# An antibody Fv against the acidic helical face of BTH_I0359

A glutamate on a helix lined with carboxylates is the landmark of this site on protein BTH_I0359 from Burkholderia thailandensis. The starting Fv gathers its heavy-chain loops around that helix, while its light chain covers a neighbouring, more hydrophobic patch.

Target: MQMIYNSPNYCVVEFPPQDGHHAMNSGGYEIVDKNAQREIFIDGELAARFREHVKQLIQAEPSLDEVDEFLGQFDSLMTQPVVLH

Starting design: VH: QVQLVQSGAEVKKPGASVKVSCKAFGYTFTSYRLHWVRQAPGQGLEWVGWIRPNSGNTNYAQKFQGRVTMTRDTSISTAYMELSRLRSDDTAVYYCARLLASRFTSAIWGQGTMVTVSS VL: DIQMTQSPSSVSASVGDRVTIACRASESVGIFLNWYQQRPGKAPQLLIYAFNTLQSGVPSRFSGSGSGTDFTLTINSLQPEDFATYYCQQNFTLTPTFGGGTKLEIK

Every structure and outcome here is a prediction, and none comes from measurement. Numbering runs sequentially along each chain, without an antibody scheme. Binder residues are marked heavy or light, and unmarked residues, like that glutamate, Glu69, are the target's. Each candidate is built on and compared with the working design, the best so far.

## The light-chain loops and the Asp75 edge

Heavy Asn57Lys + light Gly30Ala + light Thr93Arg comes out about level in the prediction and is not kept. Light Arg93 lies against Gln56 and hydrogen-bonds to it, where threonine only grazed it. Meanwhile heavy Arg103 loses its salt bridge to Asp75 and light Ile31 leaves Leu77, so gains and losses may cancel.

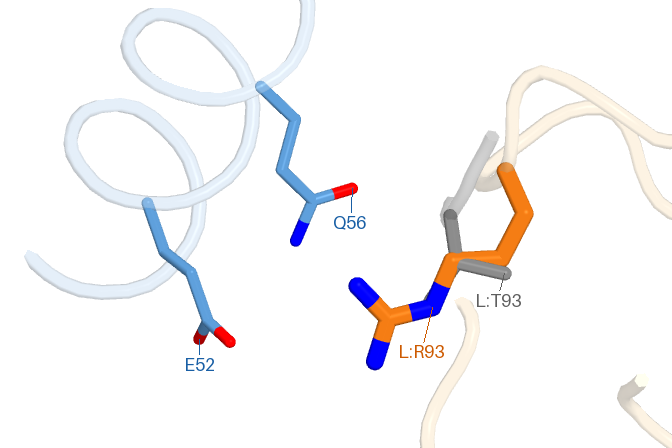
Light Thr93Arg near Glu52 and Gln56, with the old side chain gray, the new one orange and target residues blue. Each close-up shows one of several predicted models, with close polar atoms joined by dashes; the description keeps to bonds found in a majority of the models.

Light Gly30Ala alone probably comes out behind in the prediction. The glycine only brushes Arg49, and the alanine version cannot be placed reliably, so the contacts offer no explanation.

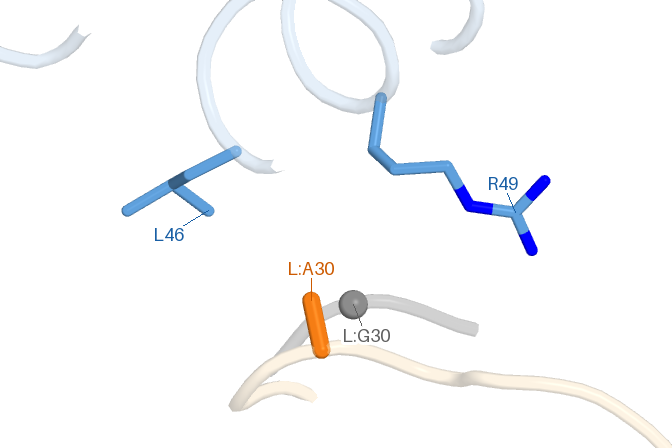
Light Gly30Ala beside Leu46 and Arg49.

Heavy Arg103Lys leaves predicted stability about unchanged, and arginine stays. Lysine retains the salt bridge to Asp33 and the packing against Asp75, but trades the Asp75 salt bridge for a hydrogen bond to Tyr10. Either cation seems to suit this acidic edge.

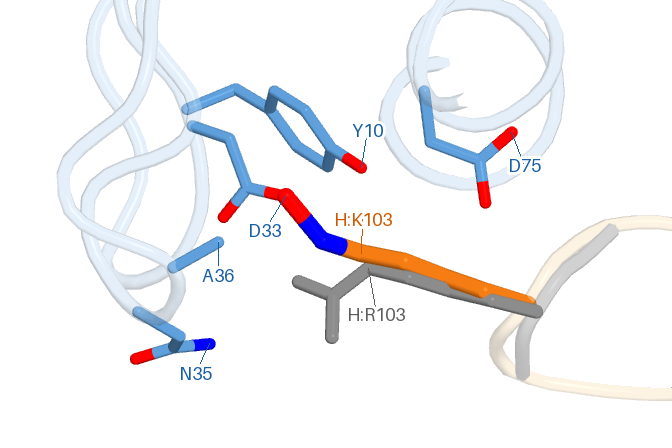
Heavy Arg103Lys among Tyr10, Asp33 and Asp75.

Light Phe92Ser is predicted to stabilize the complex and enters the working design. The ring's packing against Arg49, Glu52 and His53 disappears, while the main-chain hydrogen bond to His53 survives. Across the interface, heavy Arg33 settles against Glu66 and heavy Asn57 against Ala60. A small polar residue may suit these polar neighbours and let the Fv seat differently.

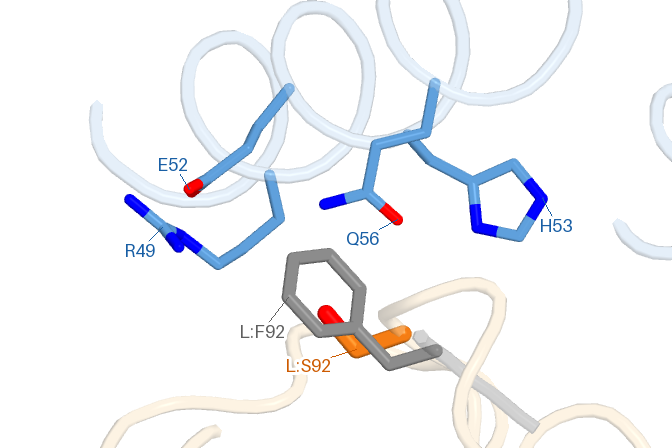
Light Phe92Ser facing Arg49, Glu52 and His53.

## CDR-H2 and CDR-L3

Heavy Arg52Val + heavy Asn57Tyr comes out behind in the prediction. Valine cannot reproduce the arginine's salt bridge to Glu66 or its hydrogen bond to the Leu57 backbone. The tyrosine keeps the Ala60 contact and adds packing and a hydrogen bond with Glu61, apparently too little to compensate, though the two effects cannot be separated.

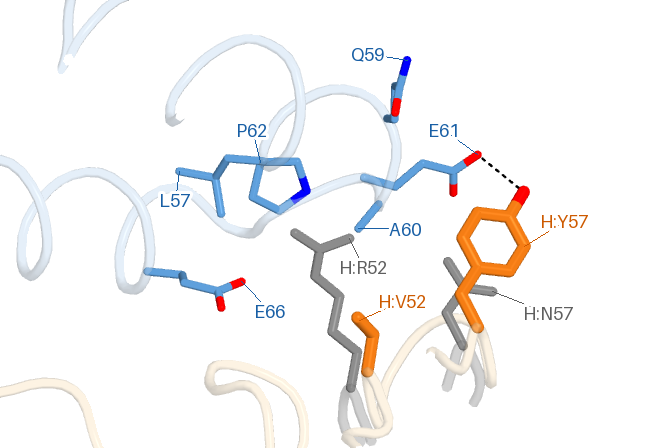
Heavy Arg52Val + heavy Asn57Tyr around Leu57, Ala60, Glu61 and Glu66.

Light Ile31Trp + light Ser92Tyr is predicted to destabilize the complex severely. In the working design, light Ile31 nestles against Leu46, Phe74 and Leu77, and light Ser92 bonds to His53 through its main chain. The candidate has no dependable binding geometry, so crowding by the larger rings is only a guess.

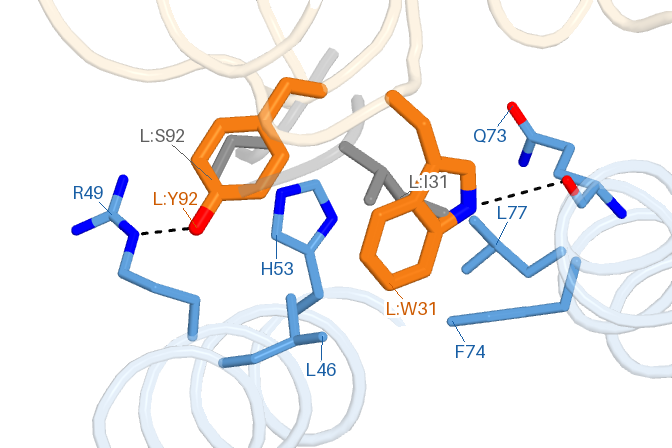
Light Ile31Trp + light Ser92Tyr with Leu46, His53, Phe74 and Leu77.

For heavy Arg52Asn + light Ser92Phe + light Thr93Arg, the prediction is roughly a tie, and the working design stands. Heavy Asn52 gives up the Glu66 salt bridge but hydrogen-bonds to the backbone of Ala60 and Glu61. Light Phe92 regains its old packing, and light Arg93 pairs with Glu52 while approaching the like charge of Arg49, plausibly a mixed bargain.

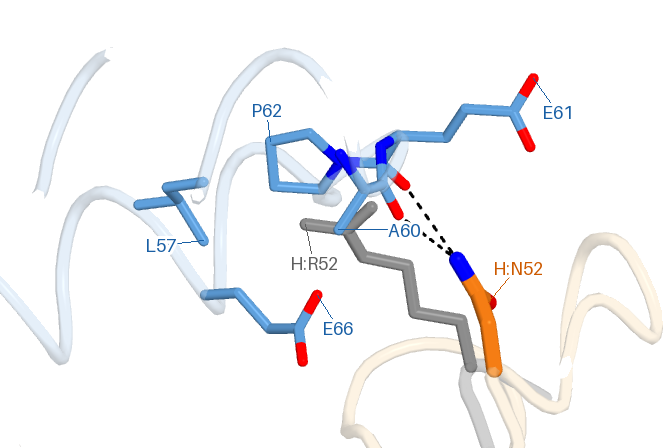
Heavy Arg52Asn near Ala60, Glu61 and Glu66.

Heavy Thr105Ser + light Ser92Phe + light Thr93Arg falls behind in the prediction. Serine preserves the threonine's hydrogen bond to Glu69, and the light-chain pair again supplies ring packing and a Glu52 salt bridge. However, the heavy-chain contacts that arrived with light Ser92 vanish, including heavy Arg33's packing on Glu66. Local gains may be costing fit elsewhere.

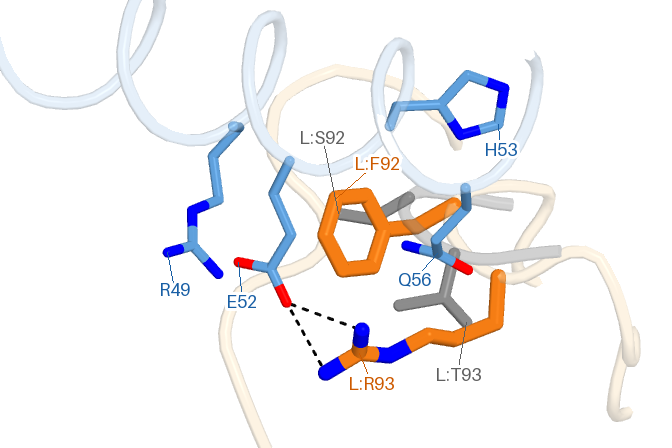
Light Ser92Phe + light Thr93Arg beside Arg49, Glu52, His53 and Gln56.

## The acidic helix

Heavy Ser102Asn comes out ahead in the prediction and is carried forward. Serine rests against Glu69 and Gly72; asparagine keeps the Gly72 contact and hydrogen-bonds to the Glu69 backbone. Glycine leaves a helix's main chain unusually accessible, which may be what the amide exploits.

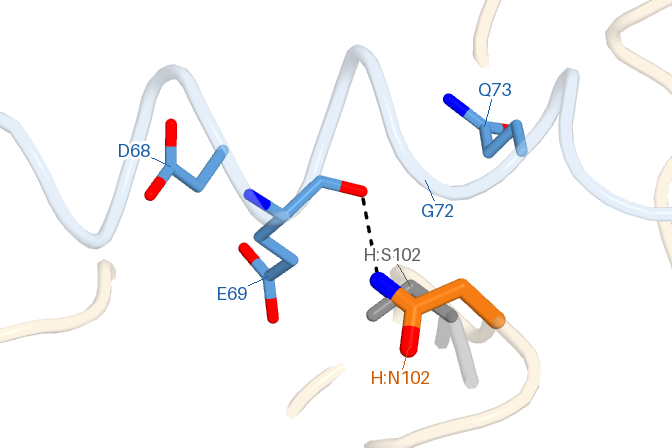
Heavy Ser102Asn over Glu69 and Gly72.

Heavy Ser31His + heavy Leu100Tyr makes no clear difference to the prediction and is set aside. Histidine repeats serine's contacts with Ser63 and Asp65. Tyrosine extends leucine's footprint on Glu69 and Gln73 to Phe70 and His53, hydrogen-bonding to the latter, yet the broader contact brings no evident benefit in this pairing.

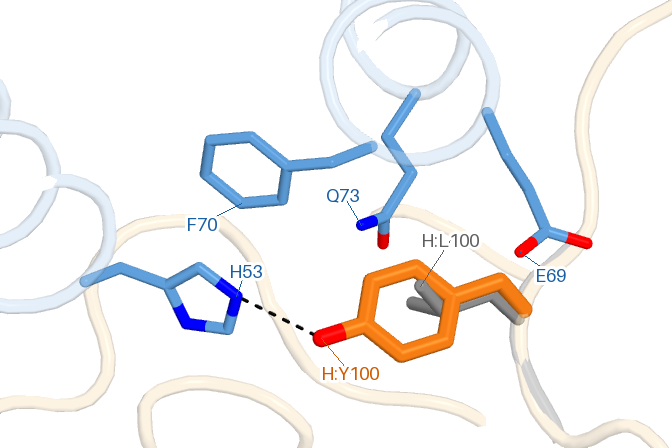
Heavy Leu100Tyr among His53, Glu69, Phe70 and Gln73.

Heavy Arg33Asn is predicted to destabilize the complex greatly. The arginine lies along Glu66 and forms a salt bridge with it, and with a short, neutral amide there the Fv finds no convincing placement. As a single substitution, this is good evidence that the charge pair anchors the modelled interface.

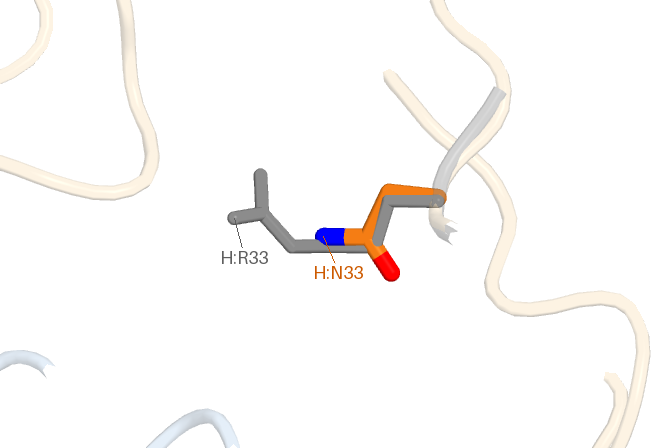
Heavy Arg33Asn, with the old binder laid onto the new pose and no target residue close enough to draw.

## Around Gln56 and Ala60, and along the flanks

Heavy Arg52Tyr + light Val29Ile + light Thr93Tyr comes out far behind in the prediction. Heavy Tyr52 bonds to the Ser63 backbone in place of the arginine's contacts with Ala60, Pro62 and Glu66, while light Ile29, like valine, hardly meets Arg49. Light Tyr93 now reaches Leu57 and Glu66, and heavy Ser31 lets go of Asp65, suggesting an unfavorable shift of the whole Fv.

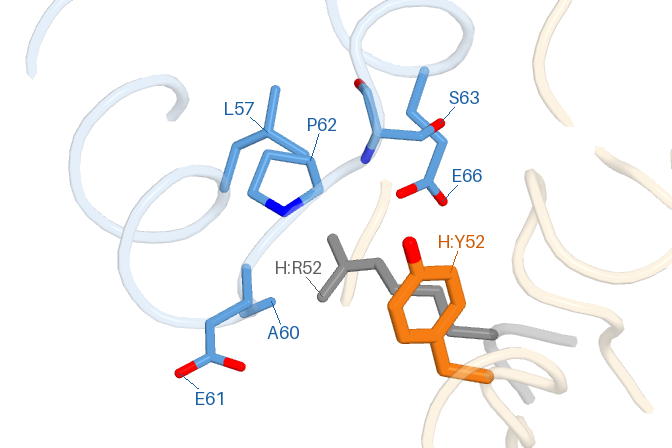
Heavy Arg52Tyr near Ala60, Pro62, Ser63 and Glu66.

On its own, light Thr93Arg is predicted to destabilize the complex sharply. Threonine only skims His53 and Gln56, and the arginine version yields no trustworthy structure. Repulsion from Arg49 is conceivable, but this substitution also appeared in combinations that came out level, so its cost seems to depend on context.

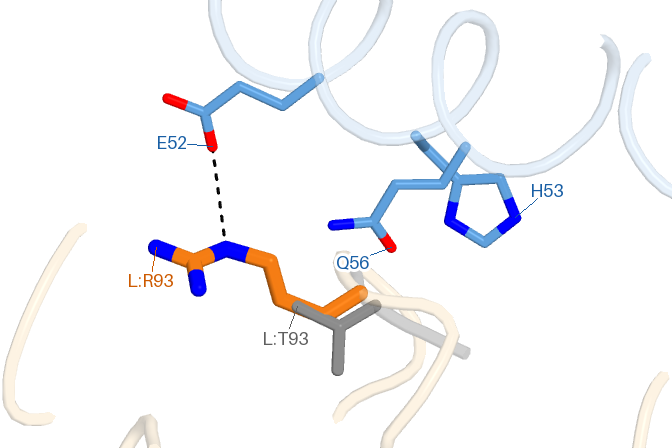
Light Thr93Arg beside Glu52, His53 and Gln56.

Heavy Trp50Asp lands far behind in the prediction. Tryptophan makes only glancing contact with Ala60, and aspartate has no persistent target partner, yet heavy Arg33 loses its salt bridge and packing with Glu66. The ring may buttress that arginine, or the new carboxylate may draw it away.

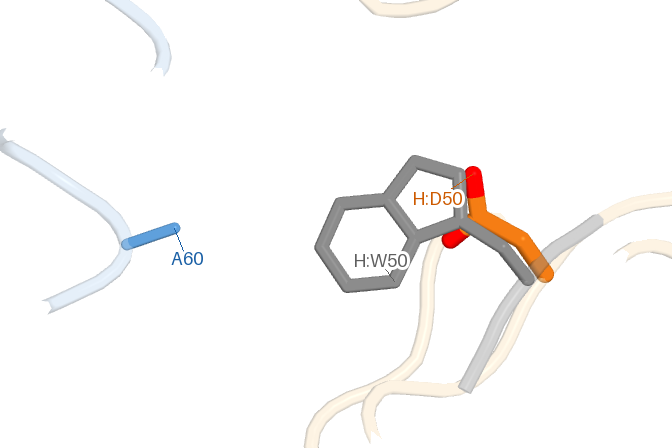
Heavy Trp50Asp near Ala60.

With heavy Ser31Gln + heavy Asn102Tyr + light Ser28Trp, the predicted destabilization is large. The replaced residues hydrogen-bond to Asp65, the Glu69 backbone and Glu45, respectively. Larger side chains may not fit these close approaches, but no reliable arrangement emerges and no single substitution can be blamed.

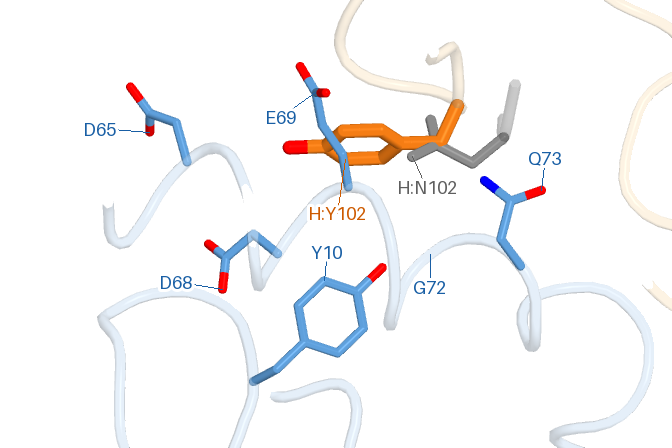
Heavy Asn102Tyr by Asp68, Glu69 and Gly72.

## From the Glu61 loop to Glu69

Heavy Leu100Lys is predicted to destabilize the complex strongly. Leucine touches Glu69 and Gln73, whereas lysine lies against Glu69 and Phe70 without forming a salt bridge, and the bridge from heavy Arg98 to Glu69 is lost. Even on an acidic surface, an added cation may upset an existing pair.

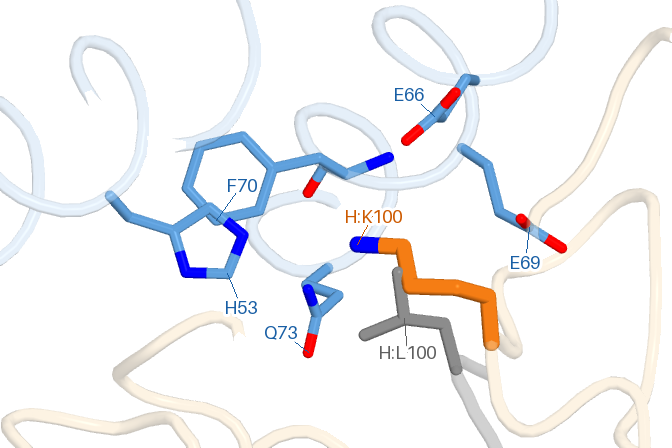
Heavy Leu100Lys among Glu66, Glu69, Phe70 and Gln73.

Heavy Arg52Asn + heavy Asn102Ala comes out slightly ahead in the prediction and becomes the working design. Heavy Asn52 again forgoes the Glu66 salt bridge and bonds to the Ala60 and Glu61 backbone, while heavy Arg33 gains hydrogen bonds to Ala60 and Glu66. Heavy Ala102 loses the amide's hydrogen bond but fits against Glu69 and Gly72. Heavy Arg98's bridge to Glu69 is lost too, and the small net gain cannot be assigned to either substitution.

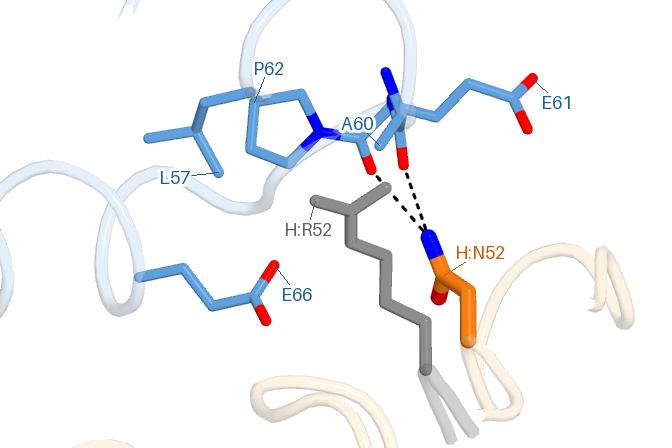
Heavy Arg52Asn alongside Ala60, Glu61, Pro62 and Glu66.

Heavy Tyr32Leu + heavy Phe104Leu + light Leu94Ile is predicted to destabilize the complex. Heavy Leu32 adds Glu66 and Glu69 to the tyrosine's Asp65 contact, heavy Leu104 loses a faint touch on Glu69, and light Ile94 adds His53 while holding Gln56 and Leu57. The contacts do not readily explain the loss, though covering carboxylates with a nonpolar side chain could be costly.

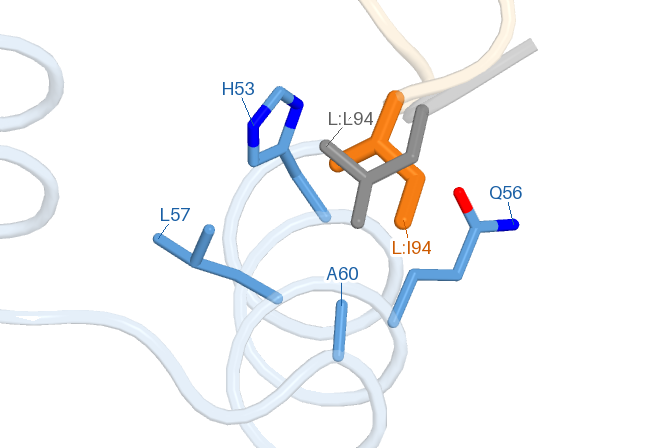
Light Leu94Ile against His53, Gln56 and Leu57.

Heavy Asn57Ala + heavy Leu100Asn + heavy Phe104Arg comes out ahead in the prediction and is kept. The new residues touch little: heavy Ala57 drops a hydrogen bond to Glu61, heavy Asn100 keeps Glu69 but leaves Glu66, and heavy Arg104 grazes Asn9 and Asn35 instead of Glu69. The benefit may be indirect, since heavy Arg98 regains its salt bridge to Glu69 and heavy Tyr32 packs there again. Which substitution is responsible remains open.

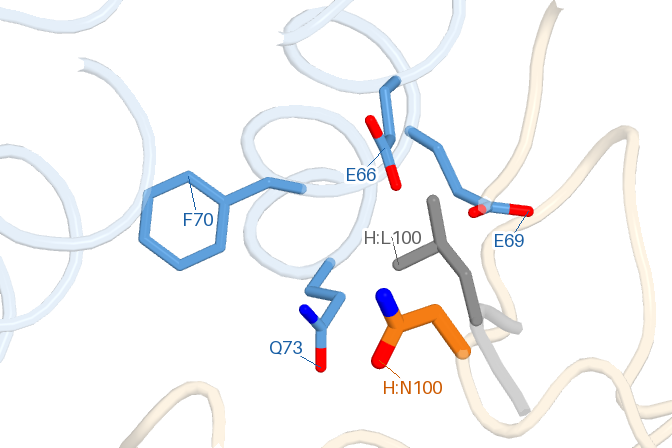
Heavy Leu100Asn near Glu66, Glu69 and Phe70.

## The whole interface

That candidate is the best overall, and it comes out far ahead of the start in the prediction, with a confidently modelled interface. Its net substitutions are heavy Arg52Asn + heavy Asn57Ala + heavy Leu100Asn + heavy Ser102Ala + heavy Phe104Arg + light Phe92Ser.

Final design: VH: QVQLVQSGAEVKKPGASVKVSCKAFGYTFTSYRLHWVRQAPGQGLEWVGWINPNSGATNYAQKFQGRVTMTRDTSISTAYMELSRLRSDDTAVYYCARLNAARRTSAIWGQGTMVTVSS VL: DIQMTQSPSSVSASVGDRVTIACRASESVGIFLNWYQQRPGKAPQLLIYAFNTLQSGVPSRFSGSGSGTDFTLTINSLQPEDFATYYCQQNSTLTPTFGGGTKLEIK

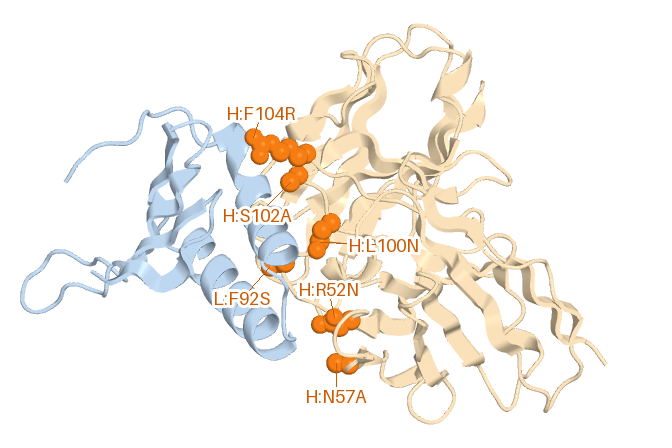
The final complex, with the target pale blue, the binder pale orange and side chains that differ from the start as orange spheres.

The predictions favor well-placed positive charges along the acidic helix: heavy Arg33 on Glu66, heavy Arg98 on Glu69, and arginine or lysine at heavy 103 near Asp75. Heavy Trp50 appears to support the first pair, while hydroxyls at heavy 31 and 105 bond to Asp65 and Glu69. Heavy 52 does best with asparagine or arginine, which can hydrogen-bond to the backbone around Ala60, and heavy 102 with a compact residue such as asparagine or alanine over Gly72.

On the light chain, the favored designs keep hydrophobic light Ile31 and light Phe32 on the patch around Phe74, and light Leu94 on Gln56 and Leu57. They prefer serine to phenylalanine at light 92 and retain threonine at light 93.

The predictions argue against losing the charge at heavy 33, and against aspartate at heavy 50, lysine at heavy 100 or arginine introduced alone at light 93. Combinations that put large rings at light 28, 31 or 93, or heavy 52 or 102, also fare poorly. Preserving the salt bridges to the helix seems to matter more than enlarging the contact surface.